# A minibinder for a UBN2 domain-containing protein

The binder covers a mostly helical surface of a UBN2 domain-containing protein from Pentapetalae, where aromatic and aliphatic side chains lie among polar and charged ones. It is 73 residues long and meets this surface with two helices and the loop between them.

Target sequence: MQKGKLRENKKKDAKALFFIQQGFHENVFSRISAGESAKEAWKILKTEFQGSAKVIMVKLQYLRREFETLSMQSNEYVQDFLSRTKAVVNHMKSYGENINDGTVVAKILRSLTPRFVHVVAAIEESKDLSVFTVDELMGSLQAHEDRLNRS

Starting binder sequence: SDGDEDAEERRNRVGIAILLELAKEGFQILVKKLVKLVRSGKAGDEAAYQKMLEDLFAEIEAMAEARLEAALS

The two are predicted to dock like this:
Amino acid sequence: MQKGKLRENKKKDAKALFFIQQGFHENVFSRISAGESAKEAWKILKTEFQGSAKVIMVKLQYLRREFETLSMQSNEYVQDFLSRTKAVVNHMKSYGENINDGTVVAKILRSLTPRFVHVVAAIEESKDLSVFTVDELMGSLQAHEDRLNRS
Amino acid sequence: SDGDEDAEERRNRVGIAILLELAKEGFQILVKKLVKLVRSGKAGDEAAYQKMLEDLFAEIEAMAEARLEAALS
């Protein structure tokens, strides 16, 4: 049942190897060198780009979908939800996505449970979301969460 | 000089070396183009995907040709 954490570590290692393009150095070099001319080497390189493009696009689509479907779960703490959100964002950035804080803040605001409707409205009425950071947002949400969760 | 067998062998060797350099740069360009494709909602658009690949290949060919000319001049 807990095998998923070990597979996640292997997945991270594969991403780092893919990101560094470690297999790219060995496989592409050997395949290009097998070409007898620059024209043949270019043909091999194009095939490599086509194969890599499919893999990268599938991963980007998955990460984009994961980002778009992120939502706060019932009984999830704000810190845990924002941590999950930051992890997806960082993963997207490692694949070359350029996501600014404003986009992340907007996503978080529309993805909270209804318990936060009042604090969301108050933040949106500030109208300066272009400079509102994820860390500032977390502080505001945690303060409201403490009020909602009082025991 | 340009017409003998040594010149042709040098052109191929330099060309292959340039392509190895461009492999790394080309992947950076590829990733940027794929991000744009996904962001625009066109990841499932086969025509847009093929156009992206054609544009990538044309860009790399132009870079390779320019570097080869500079290296052999």

All structures and outcomes here come from computational prediction, and none has been measured. Each candidate makes substitutions in the reference, the best binder so far, and is compared with it.

1. Phe27→Asp with Arg39→His gives a large predicted loss. In the starting binder's first helix, Phe27 rests against target Phe24 and Ile56, while Arg39 forms a salt bridge with target Glu97. The candidate cannot be placed reliably. Burying a carboxylate among hydrophobic groups and giving up the salt bridge are both plausible costs, but they cannot be separated.

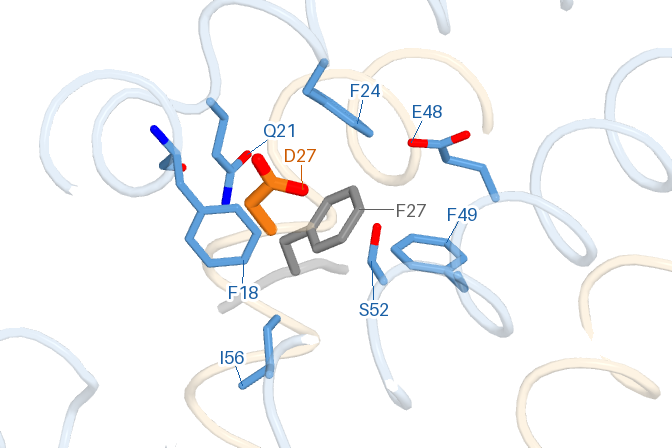
Phe27→Asp laid onto the reference pose near target Phe24 and Ile56, with the old side chain gray, the new one orange and target residues blue. In every panel, a dashed line is a polar contact in that particular model; only those that persist from model to model count as bonds in the text.

2. Leu19→Phe leaves predicted binding essentially unchanged. This first-helix position keeps its contacts with target Trp42 and Leu45 and exchanges Ala41 for Ala38. The ring seems to fit without offering more than leucine, so it is not kept.

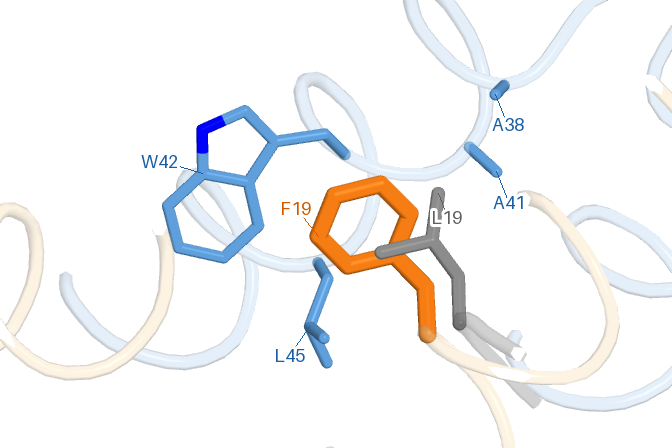
Leu19→Phe beside target Ala38, Ala41, Trp42 and Leu45.

3. Val38→Asn is predicted to boost binding. Near the end of the first helix, valine touches target Leu60, Gln61 and Arg64. Asparagine instead lies against target Met57 and Leu60 and hydrogen-bonds to the Leu60 backbone, while binder Leu37 also reaches Met57. That bond, which a valine side chain cannot make, may explain the gain. This candidate becomes the reference.

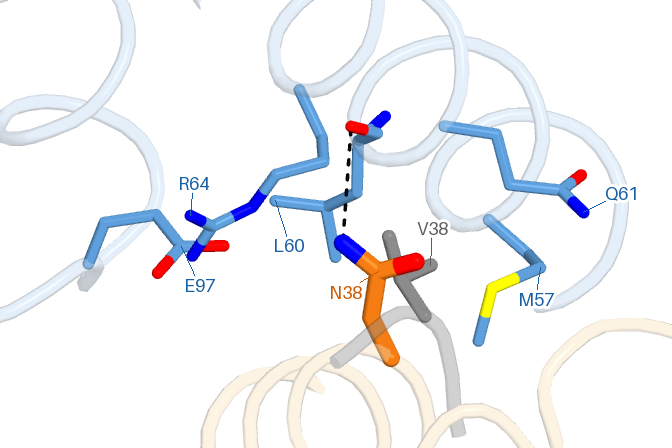
Val38→Asn among target Met57, Leu60, Gln61 and Arg64.

4. Leu34→Tyr with Phe57→Leu comes out far behind in the prediction. On the first helix, tyrosine keeps target Ile56 and Met57 but trades Ala53 for Leu60. On the second, leucine keeps target Trp42, Lys46 and Phe49 but loses Gln50. Binder Asn38 also swaps its backbone hydrogen bond for bonds to target Arg64 and Glu97. Crowding at one site and thinner packing at the other could each contribute.

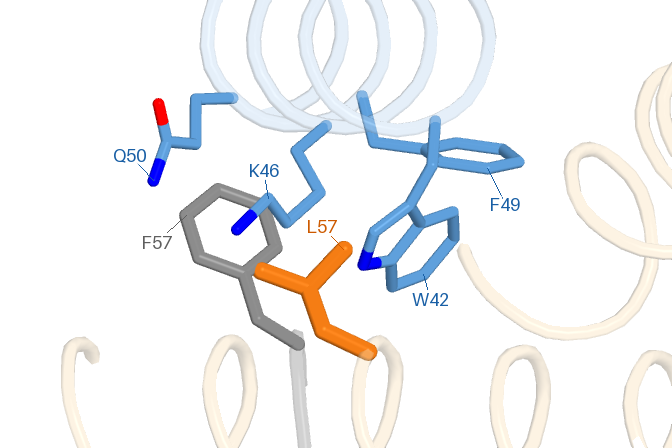
Phe57→Leu with target Trp42, Lys46, Phe49 and Gln50.

5. With Lys24→Leu, predicted affinity stays about level. The lysine, midway along the first helix, only grazes target Phe19, whereas leucine meets target Gln21. Neither contact appears decisive, and lysine stays.

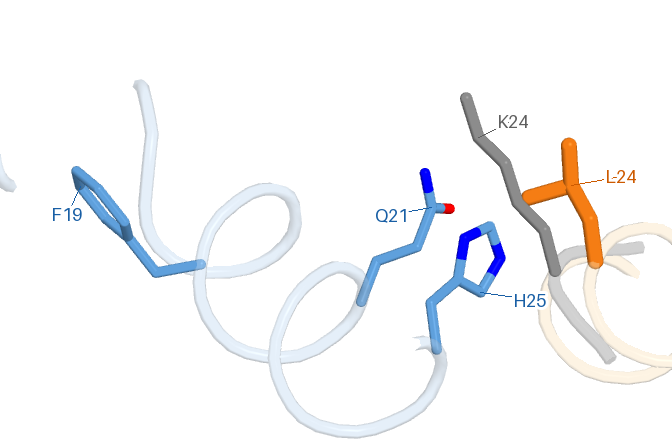
Lys24→Leu near target Phe19, Gln21 and His25.

6. Leu19→Glu makes little difference to predicted binding. Glutamate gives up target Ala41 and Leu45 but stays against Trp42 and hydrogen-bonds to its backbone. Binder Glu61 meanwhile loses its own bond to that tryptophan. The new interactions may offset the lost ones, and the reference stands.

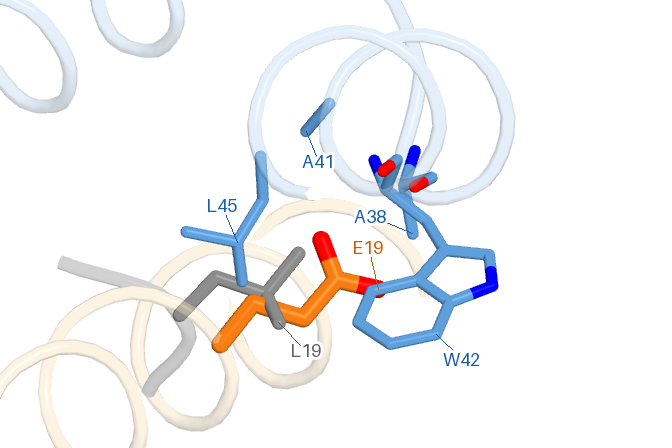
Leu19→Glu beside target Ala41, Trp42 and Leu45.

7. Leu34→Trp is predicted to diminish binding. Like tyrosine, tryptophan reaches target Leu60 and leaves Ala53. Despite new hydrogen bonds elsewhere, binder Phe27, Val35 and Leu37 lose their respective contacts with target Ile56, Glu97 and Met57. A bulky ring here seems to disturb its neighbours' packing.

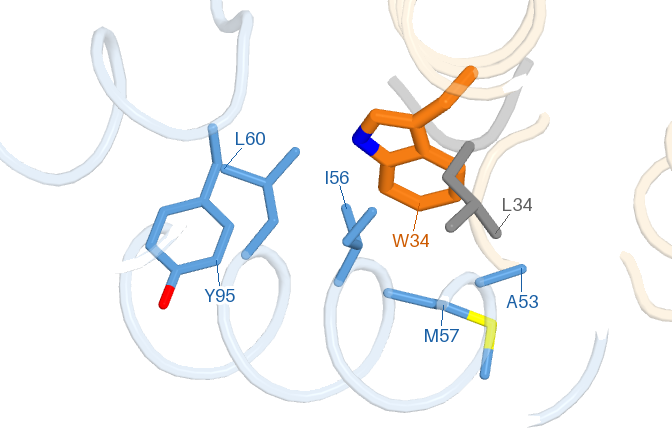
Leu34→Trp among target Ala53, Ile56, Met57 and Leu60.

8. Predicted affinity is lower with Leu30→Tyr. This first-helix leucine sits on target Ser52 and Ala53; tyrosine hydrogen-bonds to both and also reaches Phe49. However, binder Phe27 loses target Ile56, and binder Leu34 loses target Ala53 and Met57. The added bonds apparently do not repay the lost hydrophobic packing.

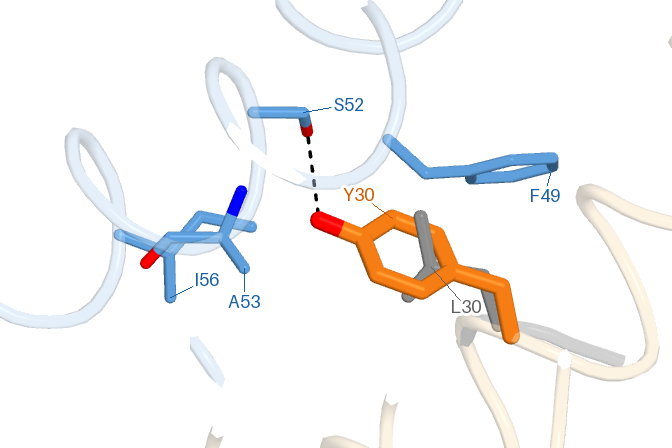
Leu30→Tyr near target Phe49, Ser52 and Ala53, with the old binder laid onto the new pose.

9. Leu30→Tyr with Glu61→Met brings a large predicted loss. No dependable bound arrangement emerges. In the reference, Glu61 on the second helix touches and hydrogen-bonds to target Trp42, a bond methionine is poorly suited to make. Since tyrosine alone costs less, methionine probably adds to the damage, at least in this pairing.

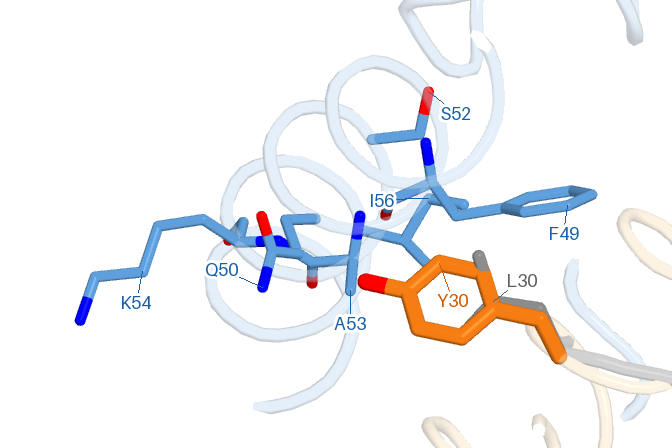
Leu30→Tyr laid onto the reference pose near target Phe49, Ser52 and Ala53.

10. Asn38→Tyr comes out behind in the prediction. The ring lies against target Gln61 and Arg64, giving up Met57, Leu60 and the backbone hydrogen bond. It is probably too long to take the place of the small amide.

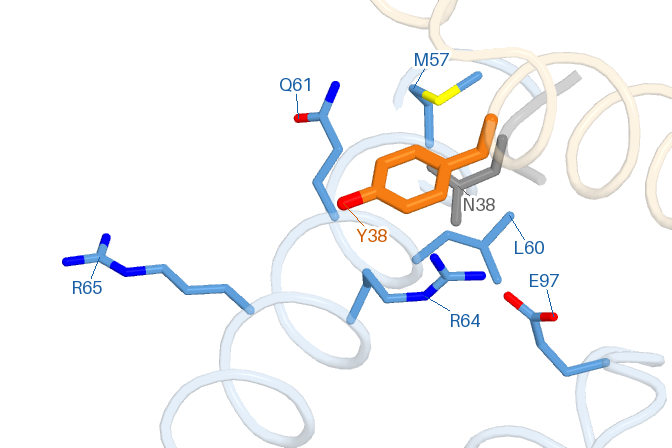
Asn38→Tyr with target Met57, Leu60, Gln61 and Arg64.

11. With Asn38→His, predicted binding is reduced. Histidine also settles on target Gln61 and Arg64 without bonding to the Leu60 backbone. Taken with valine and tyrosine, this suggests that asparagine's particular geometry matters more than polarity alone.

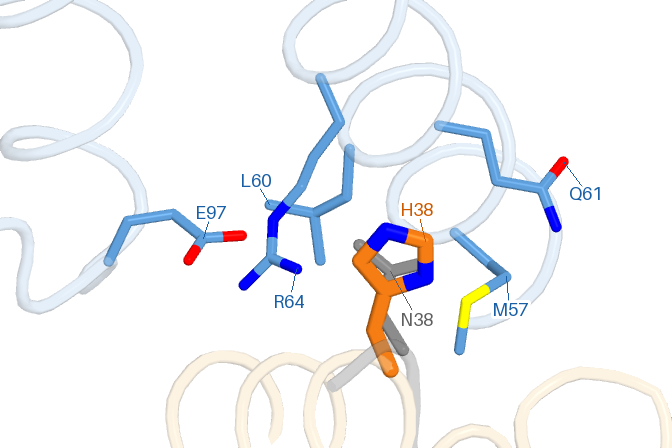
Asn38→His with target Met57, Leu60, Gln61 and Arg64.

12. Asp4→Asn with Asn12→Asp yields a predicted gain. Binder position 4, in the opening loop, has no lasting target contact before or after. On the first helix, Asp12 retains asparagine's contact with target Ser37 and its hydrogen bond to the Ala38 backbone, and adds packing against Ala38. A carboxylate may be the better partner for that backbone, though neither substitution is tested alone. Both pass into the new reference.

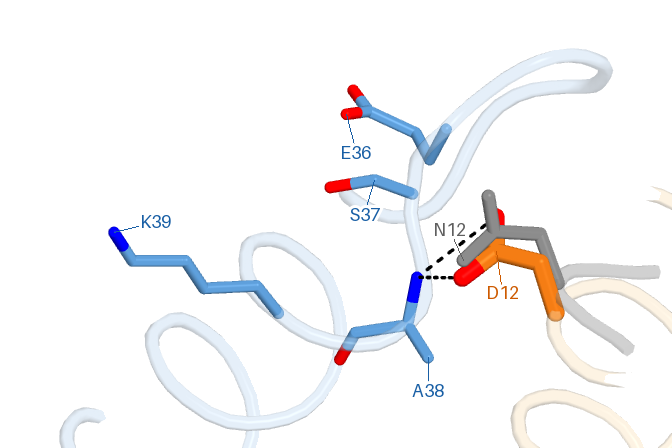
Asn12→Asp beside target Glu36, Ser37, Ala38 and Lys39.

13. Ala7→Pro with Glu21→Asn leaves predicted binding about the same. Neither first-helix position engages the target consistently in either design, and proline may be tolerated because it falls near the start of the helix. Neither is kept.

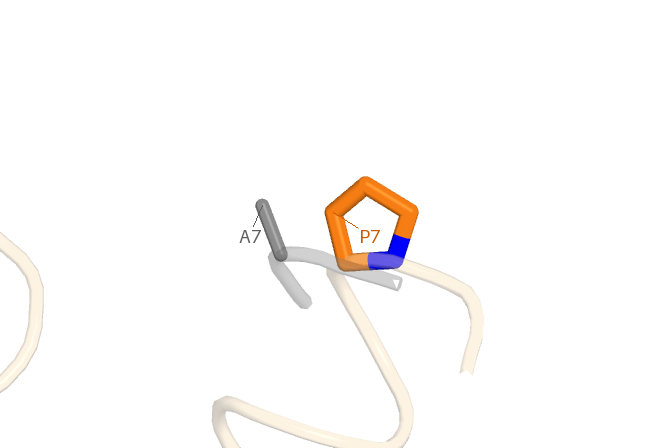
Ala7→Pro, with no target residue close enough to draw.

14. Val31→Phe with Leu37→Tyr produces a predicted loss. Both lie on the first helix. Phenylalanine keeps valine's contact with target Leu17 and adds Ile56, Tyr95 and Gly96, while tyrosine, like leucine, touches target Met57. Elsewhere, binder Arg39 loses a hydrogen bond to the target Asn98 backbone, and binder Asp12 and Ala43 lose some packing. Extra bulk at either site may shift the binder.

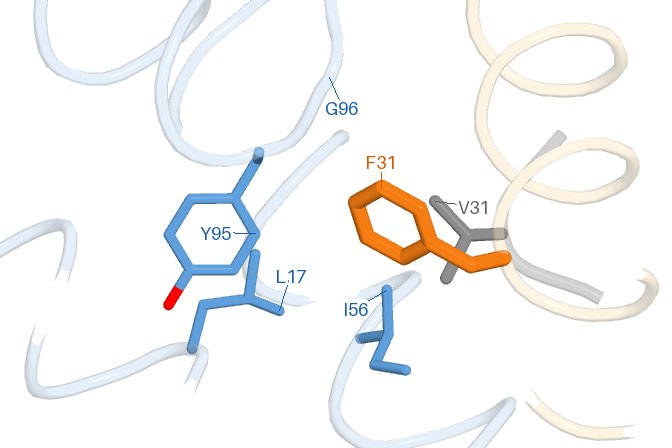
Val31→Phe among target Leu17, Ile56, Tyr95 and Gly96.

15. Leu56→Phe comes out roughly even in the prediction. Either side chain on the second helix leans on target Phe49, and the ring finds no additional partner. Leucine seems sufficient and is retained.

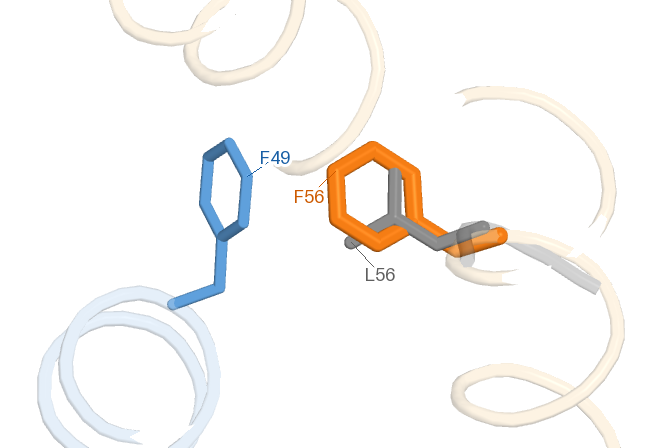
Leu56→Phe next to target Phe49.

16. Lys24→Pro is predicted to diminish binding sharply. In the current reference, lysine touches target His25. Proline holds no regular contact, and binder Phe27 loses target Gln21 and Ile56. Because leucine is tolerated here, the likely cause is the backbone: proline lacks the amide hydrogen needed in mid-helix.

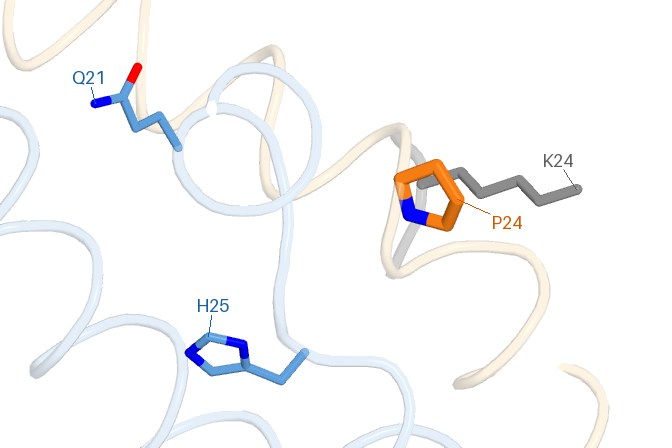
Lys24→Pro near target Gln21 and His25.

17. Predicted affinity holds about steady with Ile16→Val. The shorter first-helix side chain keeps target Ala38 and lets go of Ser37, a contact that appears dispensable. The reference keeps isoleucine.

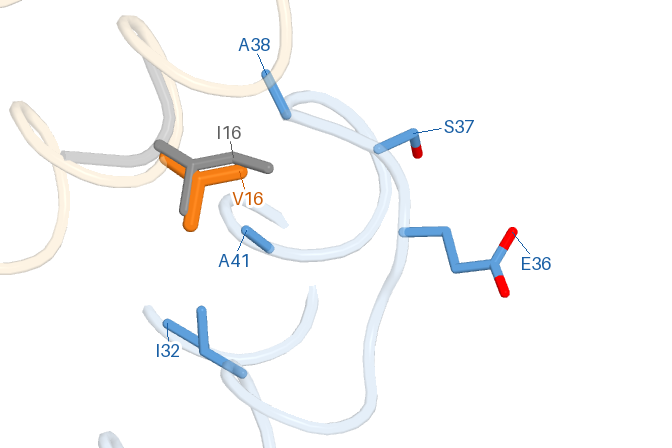
Ile16→Val beside target Ser37, Ala38 and Ala41.

18. Lys24→Tyr with Ile60→Asn makes predicted affinity far lower. The candidate has no trustworthy placement on the target. In the reference, Lys24 meets target His25, and Ile60 on the second helix covers target Trp42 and Phe49. A polar amide would plausibly suit those rings poorly, but a contribution from tyrosine cannot be excluded.

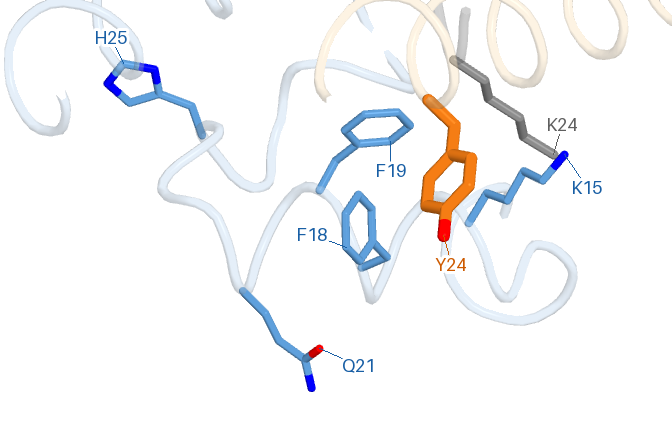
Lys24→Tyr near target Phe18, Phe19, Gln21 and His25.

19. Ile16→Val with Leu56→Phe leaves predicted binding effectively unchanged, as each does alone. Valine again keeps only target Ala38, and phenylalanine stays on target Phe49, which gains binder Leu30 as a partner and loses binder Ile60. These conservative changes seem merely to redistribute packing, and neither is adopted.

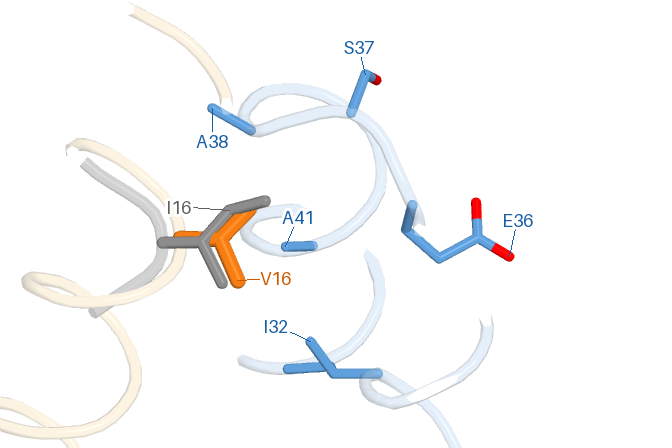
Ile16→Val with target Ile32, Ser37 and Ala38.

The best design overall is candidate 12, which carries Asp4→Asn, Asn12→Asp and Val38→Asn. It shows a large predicted gain over the start, and its interface is modelled with confidence.

Final binder sequence: SDGNEDAEERRDRVGIAILLELAKEGFQILVKKLVKLNRSGKAGDEAAYQKMLEDLFAEIEAMAEARLEAALS

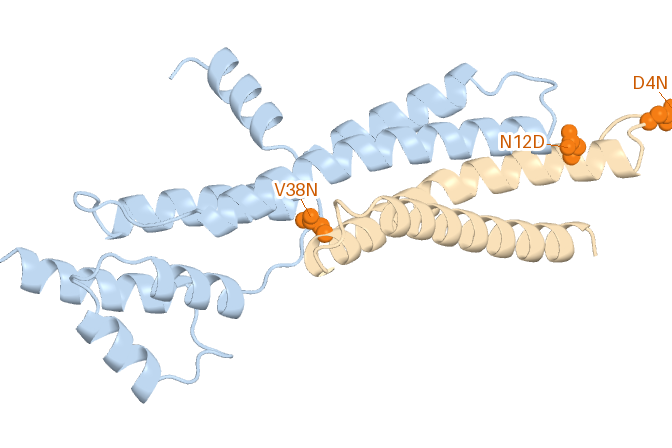
The final complex, with the target pale blue, the binder pale orange and the side chains from Asp4→Asn, Asn12→Asp and Val38→Asn as orange spheres.

For this target, the predictions favor a hydrophobic centre flanked by short polar side chains that reach the target's backbone. On the flanks, they favor binder Asn38 at target Leu60, and binder Asp12, tested only alongside Asn4, at target Ala38. Between them, binder Phe27, Leu30 and Leu34 cover target Phe24, Ala53, Ile56 and Met57, with leucine preferred to the larger rings tried at 30 and 34. On the second helix, binder Phe57 and Ile60 cover target Trp42 and Phe49. Binder Glu61 and Arg39 add polar links to target Trp42 and Glu97, respectively. The case for keeping binder residues 27, 39, 57, 60 and 61 rests on their contacts and on paired substitutions.

Binder positions 16, 19 and 56 accept the alternatives tried without predicted benefit. The predictions disfavor rings at 38, proline in the middle of the first helix, added bulk that costs neighbours their packing and, less certainly, polar side chains at 27 or 60.